# Shaping a nanobody against the SecDF P1 head subdomain

The target is the P1 head subdomain of a SecDF protein from the Rhizobium/Agrobacterium group.

Target sequence: MFGETSQQGSVLVRLDRERAQAFAKFTRDHLQKPINILIDGEVSATRVIRDPVVSGSFPISGLASAKAADALSARLASGRSVLTVAPAD

Starting nanobody: QVQLVESGGGLVQPGGSLRLSCAASGFTISSSVMGWYRQAPGKQRELVARFIIGRPAKYADSVKGRFTISGDNAKNTVYLQMNSLKPEDTAVYYCNAEVDEGGYTRLAMLYWGQGTQVTVSS

Predicted starting complex, target first:
């Protein structure tokens, strides 16, 4: 489960406790490696992990507009869209 | 918004030289990790050169002494000077940027150019 807030073409993803712990382990296991953030199976962003993400929060940036960010936030919050993360190598 | 555009590729004889350019827009290269990667047919993309401008660069062993990465902050452009070219340097060369995301530093945005073909053949 996750929460989102949007501003200026970005969405802040907030993961529930279980998923936050899994993401912390994932980011720890993939330090300095690229990962893909996928929305409904399509790559939305590729990132390089500099440090483990232990807070359970991270941004999705580079969206076309604040309107696009709001739409994505609504779809994720409602469950109409699914966010996944995977290694990009 | 963020864009990397490579140029300078082409056909060259062994022993020749080429200079690749990567013009960046949408961010400032001076505070980003910039690099060049290459991919030959049937092979995985591999690091060629990587640096933060003003700091020592990291090079693949296969290109050390022959290739030099550099940057021009005023033009927001990164270069790869390739000397003493060999047939095994034939590949598509990609410019790469790792760009910090505002005040969030734990994950960097990763951007790639479209690539420029370098062919070394007699």
């Amino acid at each position: 489960m996750f929460g989102e807030t949007s501003q200026q073409g970005s969405v802040l993803v907030r993961l529930d406790r279980e998923r936050a712990q899994a993401f912390a382990k994932f980011t720890r296991d993939h330090l300095q490696k690229p990962i893909n953030i996928l929305i409904d199976g399509e790559v939305s962003a590729t990132r390089v992990i500099r440090d483990p993400v232990v807070s359970g929060s991270f941004p999705i940036s580079g969206l076309a507009s604040a309107k696009a960010a709001d739409a994505l936030s609504a779809r994720l919050a409602s469950g109409r869209s699914v966010l996944t993360v995977a290694p990009a190598d | 918004q963020v864009q990397l555009v490579e140029s300078g590729g082409g056909l060259v004889q062994p022993g020749g030289s080429l200079r690749l350019s990567c013009a960046a827009s949408g961010f400032t290269i001076s505070s980003s990790v910039m690099g060049w990667y290459r991919q030959a047919p049937g092979k995985q993309r591999e690091l060629v050169a990587r640096f933060i401008i003003g700091r020592p660069a990291k090079y693949a062993d296969s290109v050390k002494g022959r290739f030099t990465i550099s940057g021009d902050n005023a033009k927001n452009t990164v270069y790869l000077q390739m000397n003493s070219l060999k047939p095994e340097d034939t590949a598509v060369y990609y410019c790469n940027a790792e760009v910090d995301e505002g005040g969030y530093t734990r994950l960097a945005m990763l951007y790639w150019g479209q690539g420029t073909q370098v062919t070394v053949s007699s």

The starting design has no well-defined position on the target. All structures and binding effects here come from computation, and none has been measured. Residues are numbered sequentially along each chain, not by an antibody scheme, and swaps are always in the binder.

## The CDR3 loop

Problem: What happens when CDR3 loses three charged side chains through D100->G + E101->Q + R106->F?

Solution: Predicted binding is reduced. Neither version settles on the target, so no contact explains the drop.

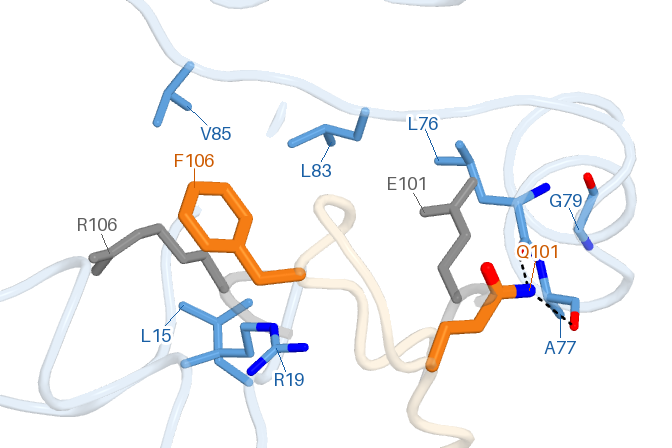
R106->F and E101->Q near target L15, R19 and L83, with the old binder laid onto the new pose, old side chains gray, new ones orange and target residues blue. These views use one predicted model apiece and draw its polar contacts as dashes; only those that persist from model to model count as bonds in the text.

Problem: How does R106->G + L107->I + M109->E fare?

Solution: This candidate also has reduced predicted binding. It adds flexibility, branching and negative charge at once, and without a reliable pose their effects cannot be separated.

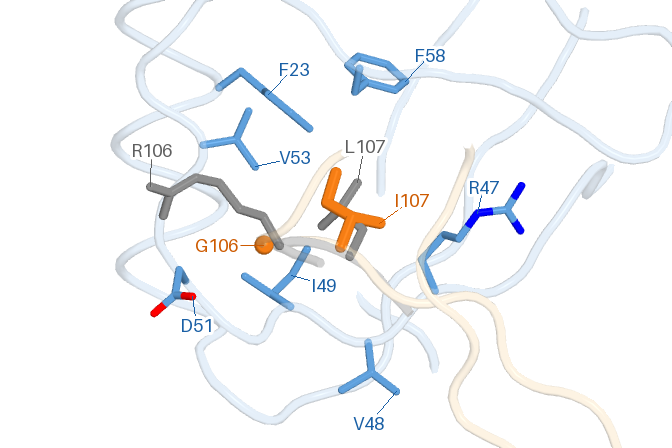
L107->I and R106->G beside target R47, I49, V53 and F58.

Problem: What does an aromatic ring do in L110->F?

Solution: It reduces predicted binding. Phenylalanine offers more nonpolar surface than leucine, but the binder remains unplaced.

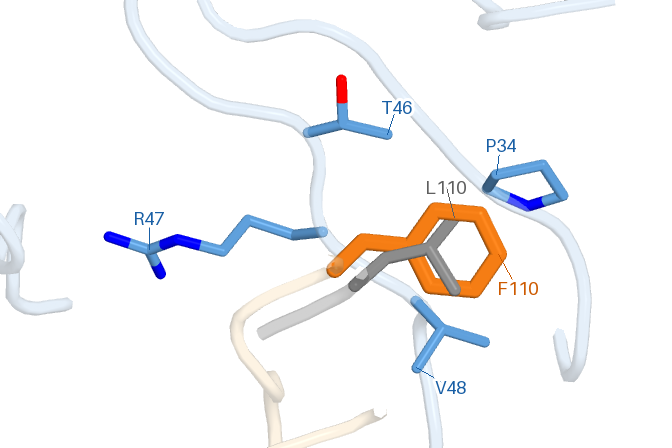
L110->F with target P34, T46, R47 and V48.

Problem: And a ring carrying a hydroxyl, L107->Y?

Solution: Again predicted binding is reduced, with no dependable contacts to say why.

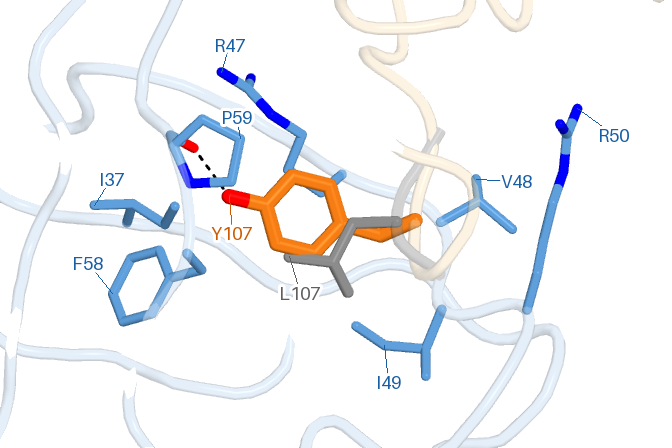
L107->Y among target R47, I49, F58 and P59.

Problem: What comes of Y104->N + L107->F + L110->R?

Solution: Together they reduce predicted binding. The pose stays uncertain, and the starting sequence remains the best design so far.

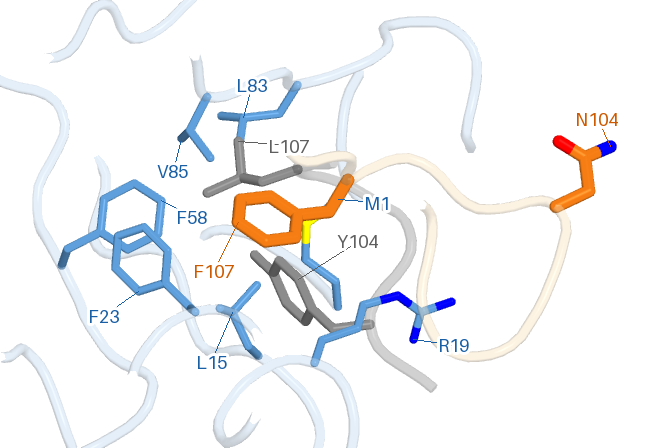
L107->F and Y104->N near target R19, F23 and F58, with the old binder laid onto the new pose.

Problem: What if position 107 stays nonpolar but loses its branch, L107->M?

Solution: Predicted binding is improved, and the swap is kept. The binder now has a defined pose, with M107 against target R47, I49, V53 and F58. Slender, flexible methionine may fit this largely hydrophobic patch more easily than branched leucine or bulky tyrosine. Nearby, CDR3 forms backbone hydrogen bonds along the target's T46 to D51 stretch, much as one strand pairs with another.

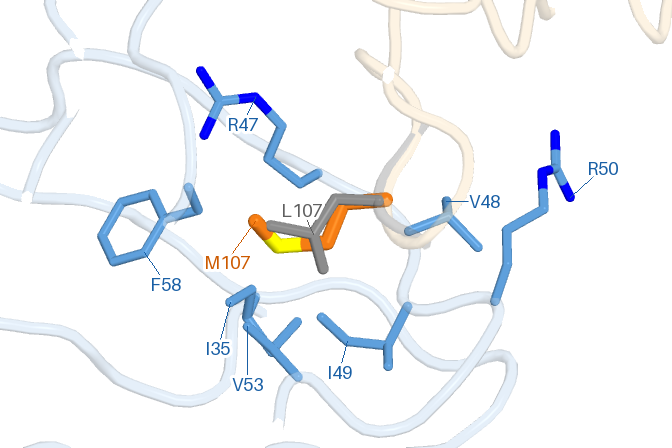
L107->M with target R47, I49, V53 and F58.

## CDR3 and the target strand around V48

Problem: Binder A108 makes a backbone hydrogen bond with target V48. What follows from A108->Y?

Solution: Predicted binding is sharply reduced, and the pose dissolves. Tyrosine has the same backbone groups, so the likely difficulty is fitting its large ring beside the paired strands.

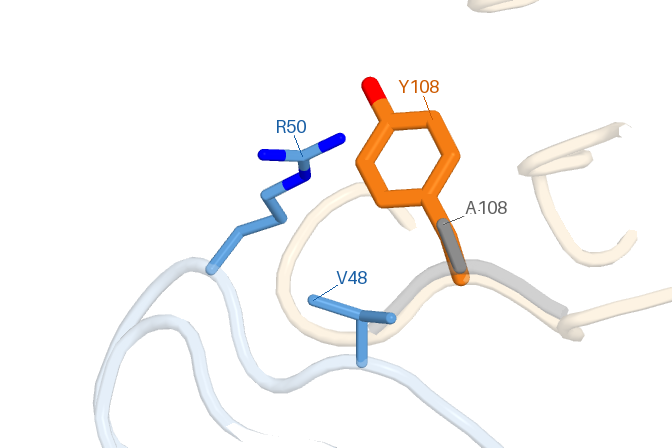
A108->Y beside target V48 and R50.

Problem: What does E98->Y do at the start of CDR3?

Solution: It greatly reduces predicted binding. E98 rests on target V48 and forms a salt bridge with target R50. Neutral tyrosine cannot replace that charge pairing, which may be why the binder loses its place.

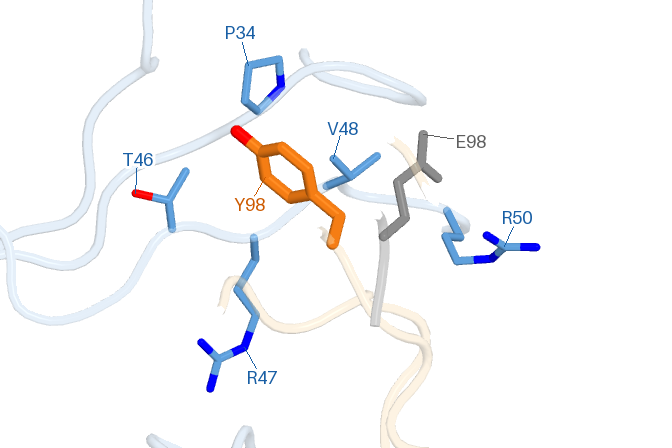
E98->Y near target V48 and R50.

Problem: How does a more hydrophobic loop, Y104->F + A108->I + L110->F, compare?

Solution: Predicted binding is much reduced, and no clear pose survives. Y104 had touched target F58 and P59 and hydrogen bonded to the backbone of target S57, while binder 108 and 110 had paired with target V48 and T46. Losing the tyrosine hydroxyl could matter, but this candidate isolates no swap.

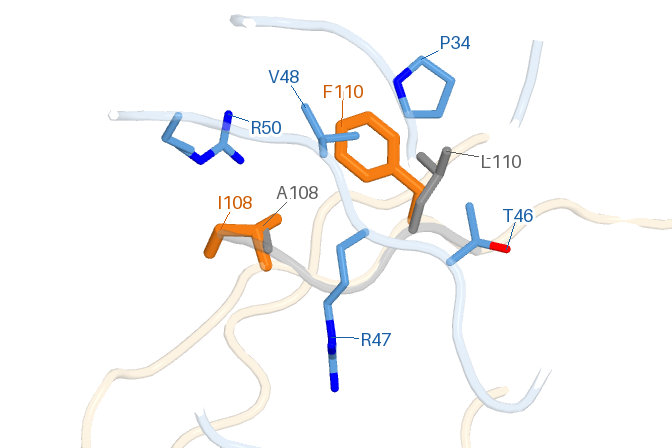
L110->F and A108->I, laid onto the earlier design's pose, with target P34, T46, V48 and R50.

Problem: Where does E98->L + R106->L + M107->V lead?

Solution: To heavily reduced predicted binding and an uncertain pose. The candidate gives up E98's salt bridge and shortens the side chain that reaches target I49 and F58. It also replaces R106, which lies against target D51 and V53 and pairs its backbone with target R50 and D51. Any of these might contribute.

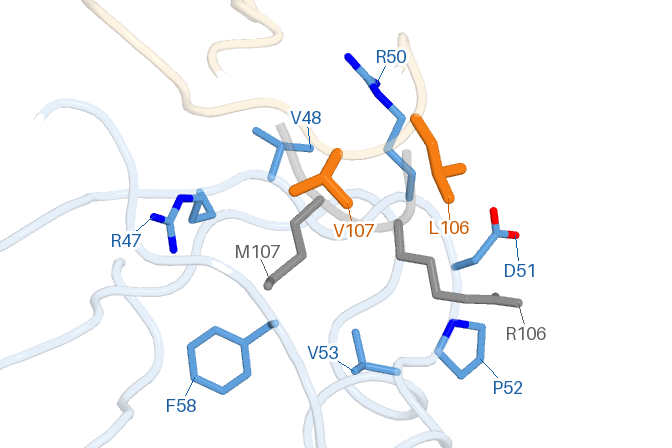
R106->L and M107->V, laid onto the earlier design's pose, with target R47, D51, V53 and F58.

## CDR2

Problem: What is the effect of A57->P, which restricts the backbone?

Solution: Predicted binding is essentially unchanged. Neither residue keeps steady contact with the target, which probably explains the tolerance. The swap is not carried forward.

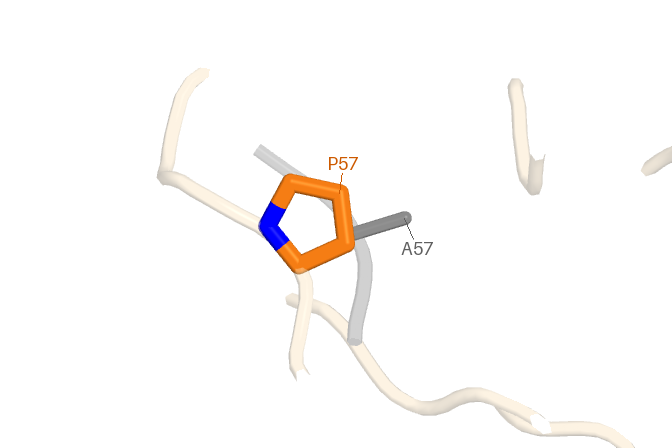
A57->P, with no target residue close enough to draw.

## CDR3 and neighbouring CDR1

Problem: With M107 now present, how does L110->F fare?

Solution: Predicted binding is reduced by a wide margin. L110 sits against target T46 and V48 and makes a backbone hydrogen bond with T46, whereas the phenylalanine version has no reliable pose. Perhaps the loop, as it stands, cannot accommodate the ring.

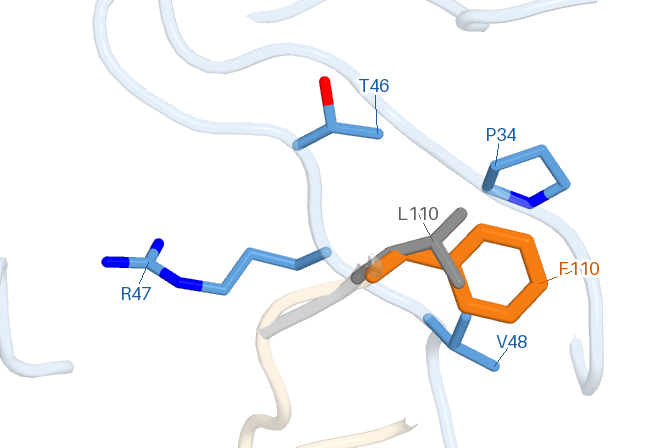
L110->F, laid onto the earlier design's pose, with target P34, T46 and V48.

Problem: What about proline within CDR3, E101->P?

Solution: It strongly reduces predicted binding, leaving the binder unplaced. E101 had touched target P59, formed a salt bridge with target R47 and hydrogen bonded to target S61. Proline removes the acid and constrains the backbone, and either could be responsible.

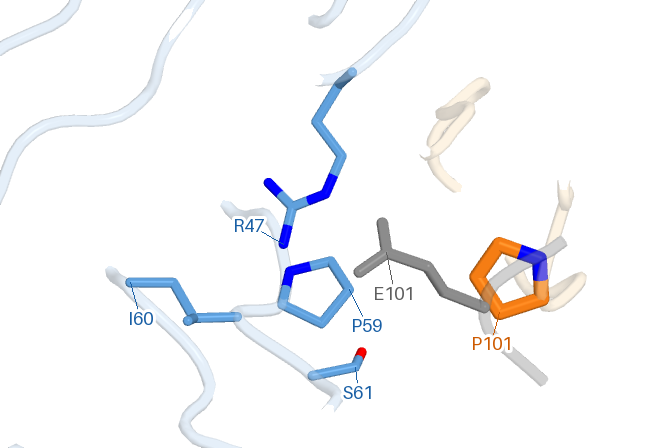
E101->P, laid onto the earlier design's pose, near target R47, P59 and S61.

Problem: What results from V33->E + E98->T + M109->L, reaching into CDR1?

Solution: Predicted binding is greatly reduced, and the pose is lost. V33 had only grazed target R50, and M109 had leaned on target A45 and R47. An acid at 33 does not rescue a candidate lacking the one at 98, though the three effects remain entangled.

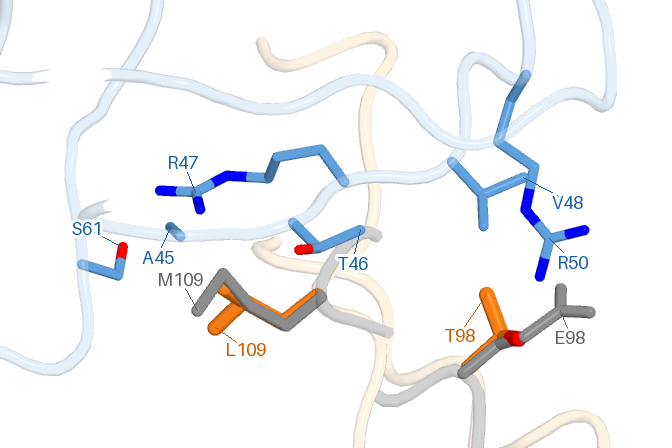
M109->L and E98->T with target A45, R47, V48 and R50.

Problem: What happens with three adjacent swaps, A108->I + M109->P + L110->F?

Solution: Predicted binding is greatly improved, making this the best design so far. I108 keeps the backbone bond with target V48 and adds packing against target V48 and R50. F110 keeps the bond with target T46 and extends its reach to target P34 and R47. P109 only brushes the target.

Elsewhere, M107 gains target F23, framework R45 meets target D89, and binder R50 hydrogen bonds to target Q32. E101 loses its salt bridge and hydrogen bond, so this arrangement does not need them.

I108 and F110 fared badly together earlier, alongside F104 and M109. Proline may shape the loop to suit them, but retaining Y104 could also matter. The credit belongs to the combination.

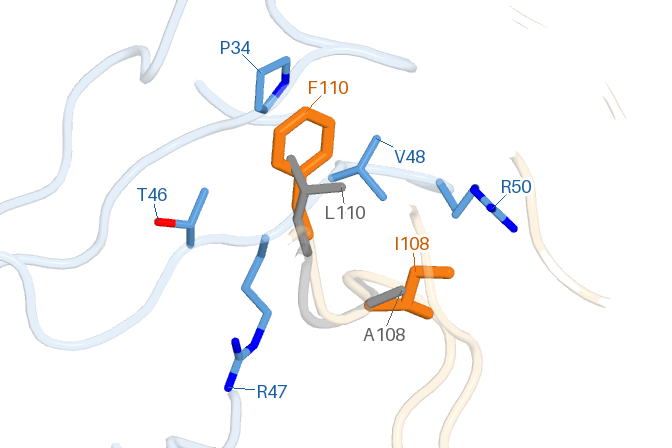
L110->F and A108->I with target P34, T46, R47, V48 and R50.

Problem: On this new background, what does E98->Y + R106->M + F110->R do?

Solution: It reduces predicted binding severely, and no firm pose remains. E98's salt bridge goes, as does the arginine at 106, which now also hydrogen bonds to the backbone of target P52. Position 110 brings positive charge toward target P34, V48 and R47. Each is a plausible cost.

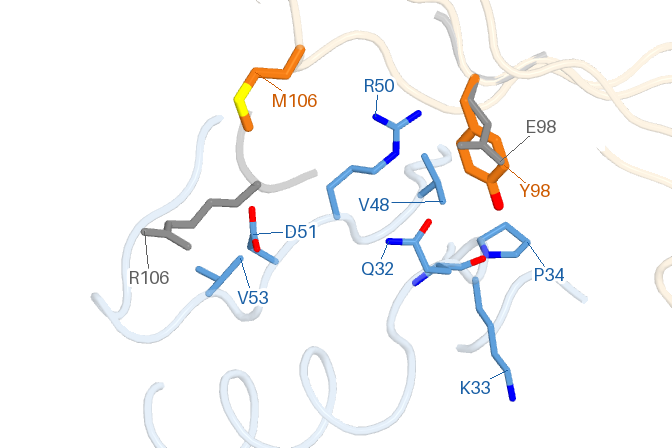
R106->M and E98->Y, laid onto the earlier design's pose, with target V48, R50, D51 and V53.

Problem: And V33->Q + R106->L + F110->Y?

Solution: Predicted binding is again much reduced, with the pose undefined. Leucine lacks arginine's hydrogen-bonding tip near target D51 and P52, while tyrosine adds a hydroxyl where F110 packs. Neither these swaps nor the one at the lightly touching V33 can be blamed individually.

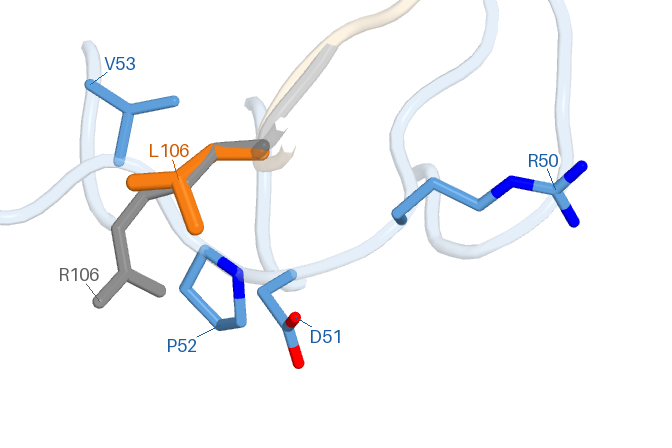
R106->L beside target R50, D51, P52 and V53.

Problem: What changes when only a side-chain branch moves, I108->L?

Solution: Predicted binding is sharply reduced, although the pose holds. L108 keeps the backbone bond and touches target R50, but no longer packs against target V48. Y104 regains its bond to target S57, while binder R50 loses target Q32, R106 loses its bond to target P52, and M107 loses target F23. Isoleucine branches nearer the backbone, which favors strands and probably seats the loop more snugly.

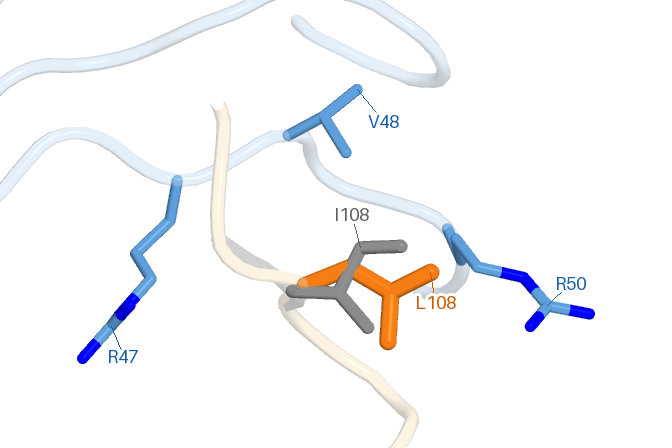
I108->L with target R47, V48 and R50.

## The whole interface

The best design overall carries L107->M + A108->I + M109->P + L110->F. Its predicted binding is greatly improved over the start, and its pose is well defined.

Final nanobody: QVQLVESGGGLVQPGGSLRLSCAASGFTISSSVMGWYRQAPGKQRELVARFIIGRPAKYADSVKGRFTISGDNAKNTVYLQMNSLKPEDTAVYYCNAEVDEGGYTRMIPFYWGQGTQVTVSS

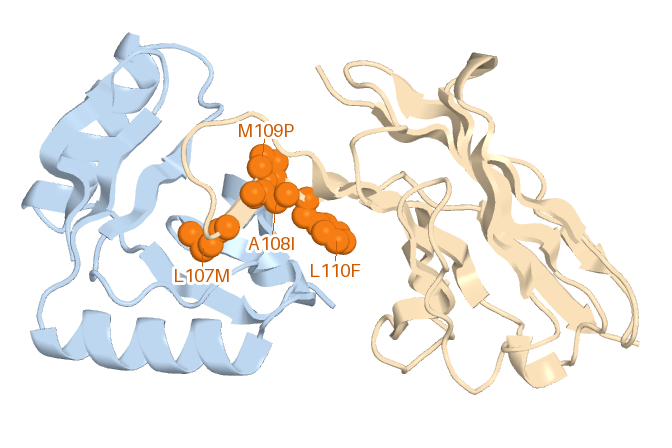
The whole complex, with the target pale blue, the binder pale orange and side chains that differ from the start as orange spheres.

The predictions favor a CDR3 whose backbone pairs with the target's T46 to D51 stretch through binder positions 106, 108 and 110. They favor flexible methionine at 107 against target F23, I49, V53 and F58, isoleucine at 108 over target V48, and phenylalanine at 110 by target P34, accompanied by proline at 109.

Around this core, they favor an acid at 98 facing target R50. Arginine at 106 and tyrosine at 104 also appear worth keeping, though neither is swapped alone. Binder R45 and R50 add peripheral contacts, the latter despite lying near the like-charged target R50.

The predictions argue against removing the acid at 98, against proline at 101, and against tyrosine at 107 or 108, at least in the backgrounds tried. Leucine is a poor substitute for I108, and F110 is unfavorable as a lone swap: on this target, a side chain's shape and its neighbours appear to matter as much as its hydrophobicity.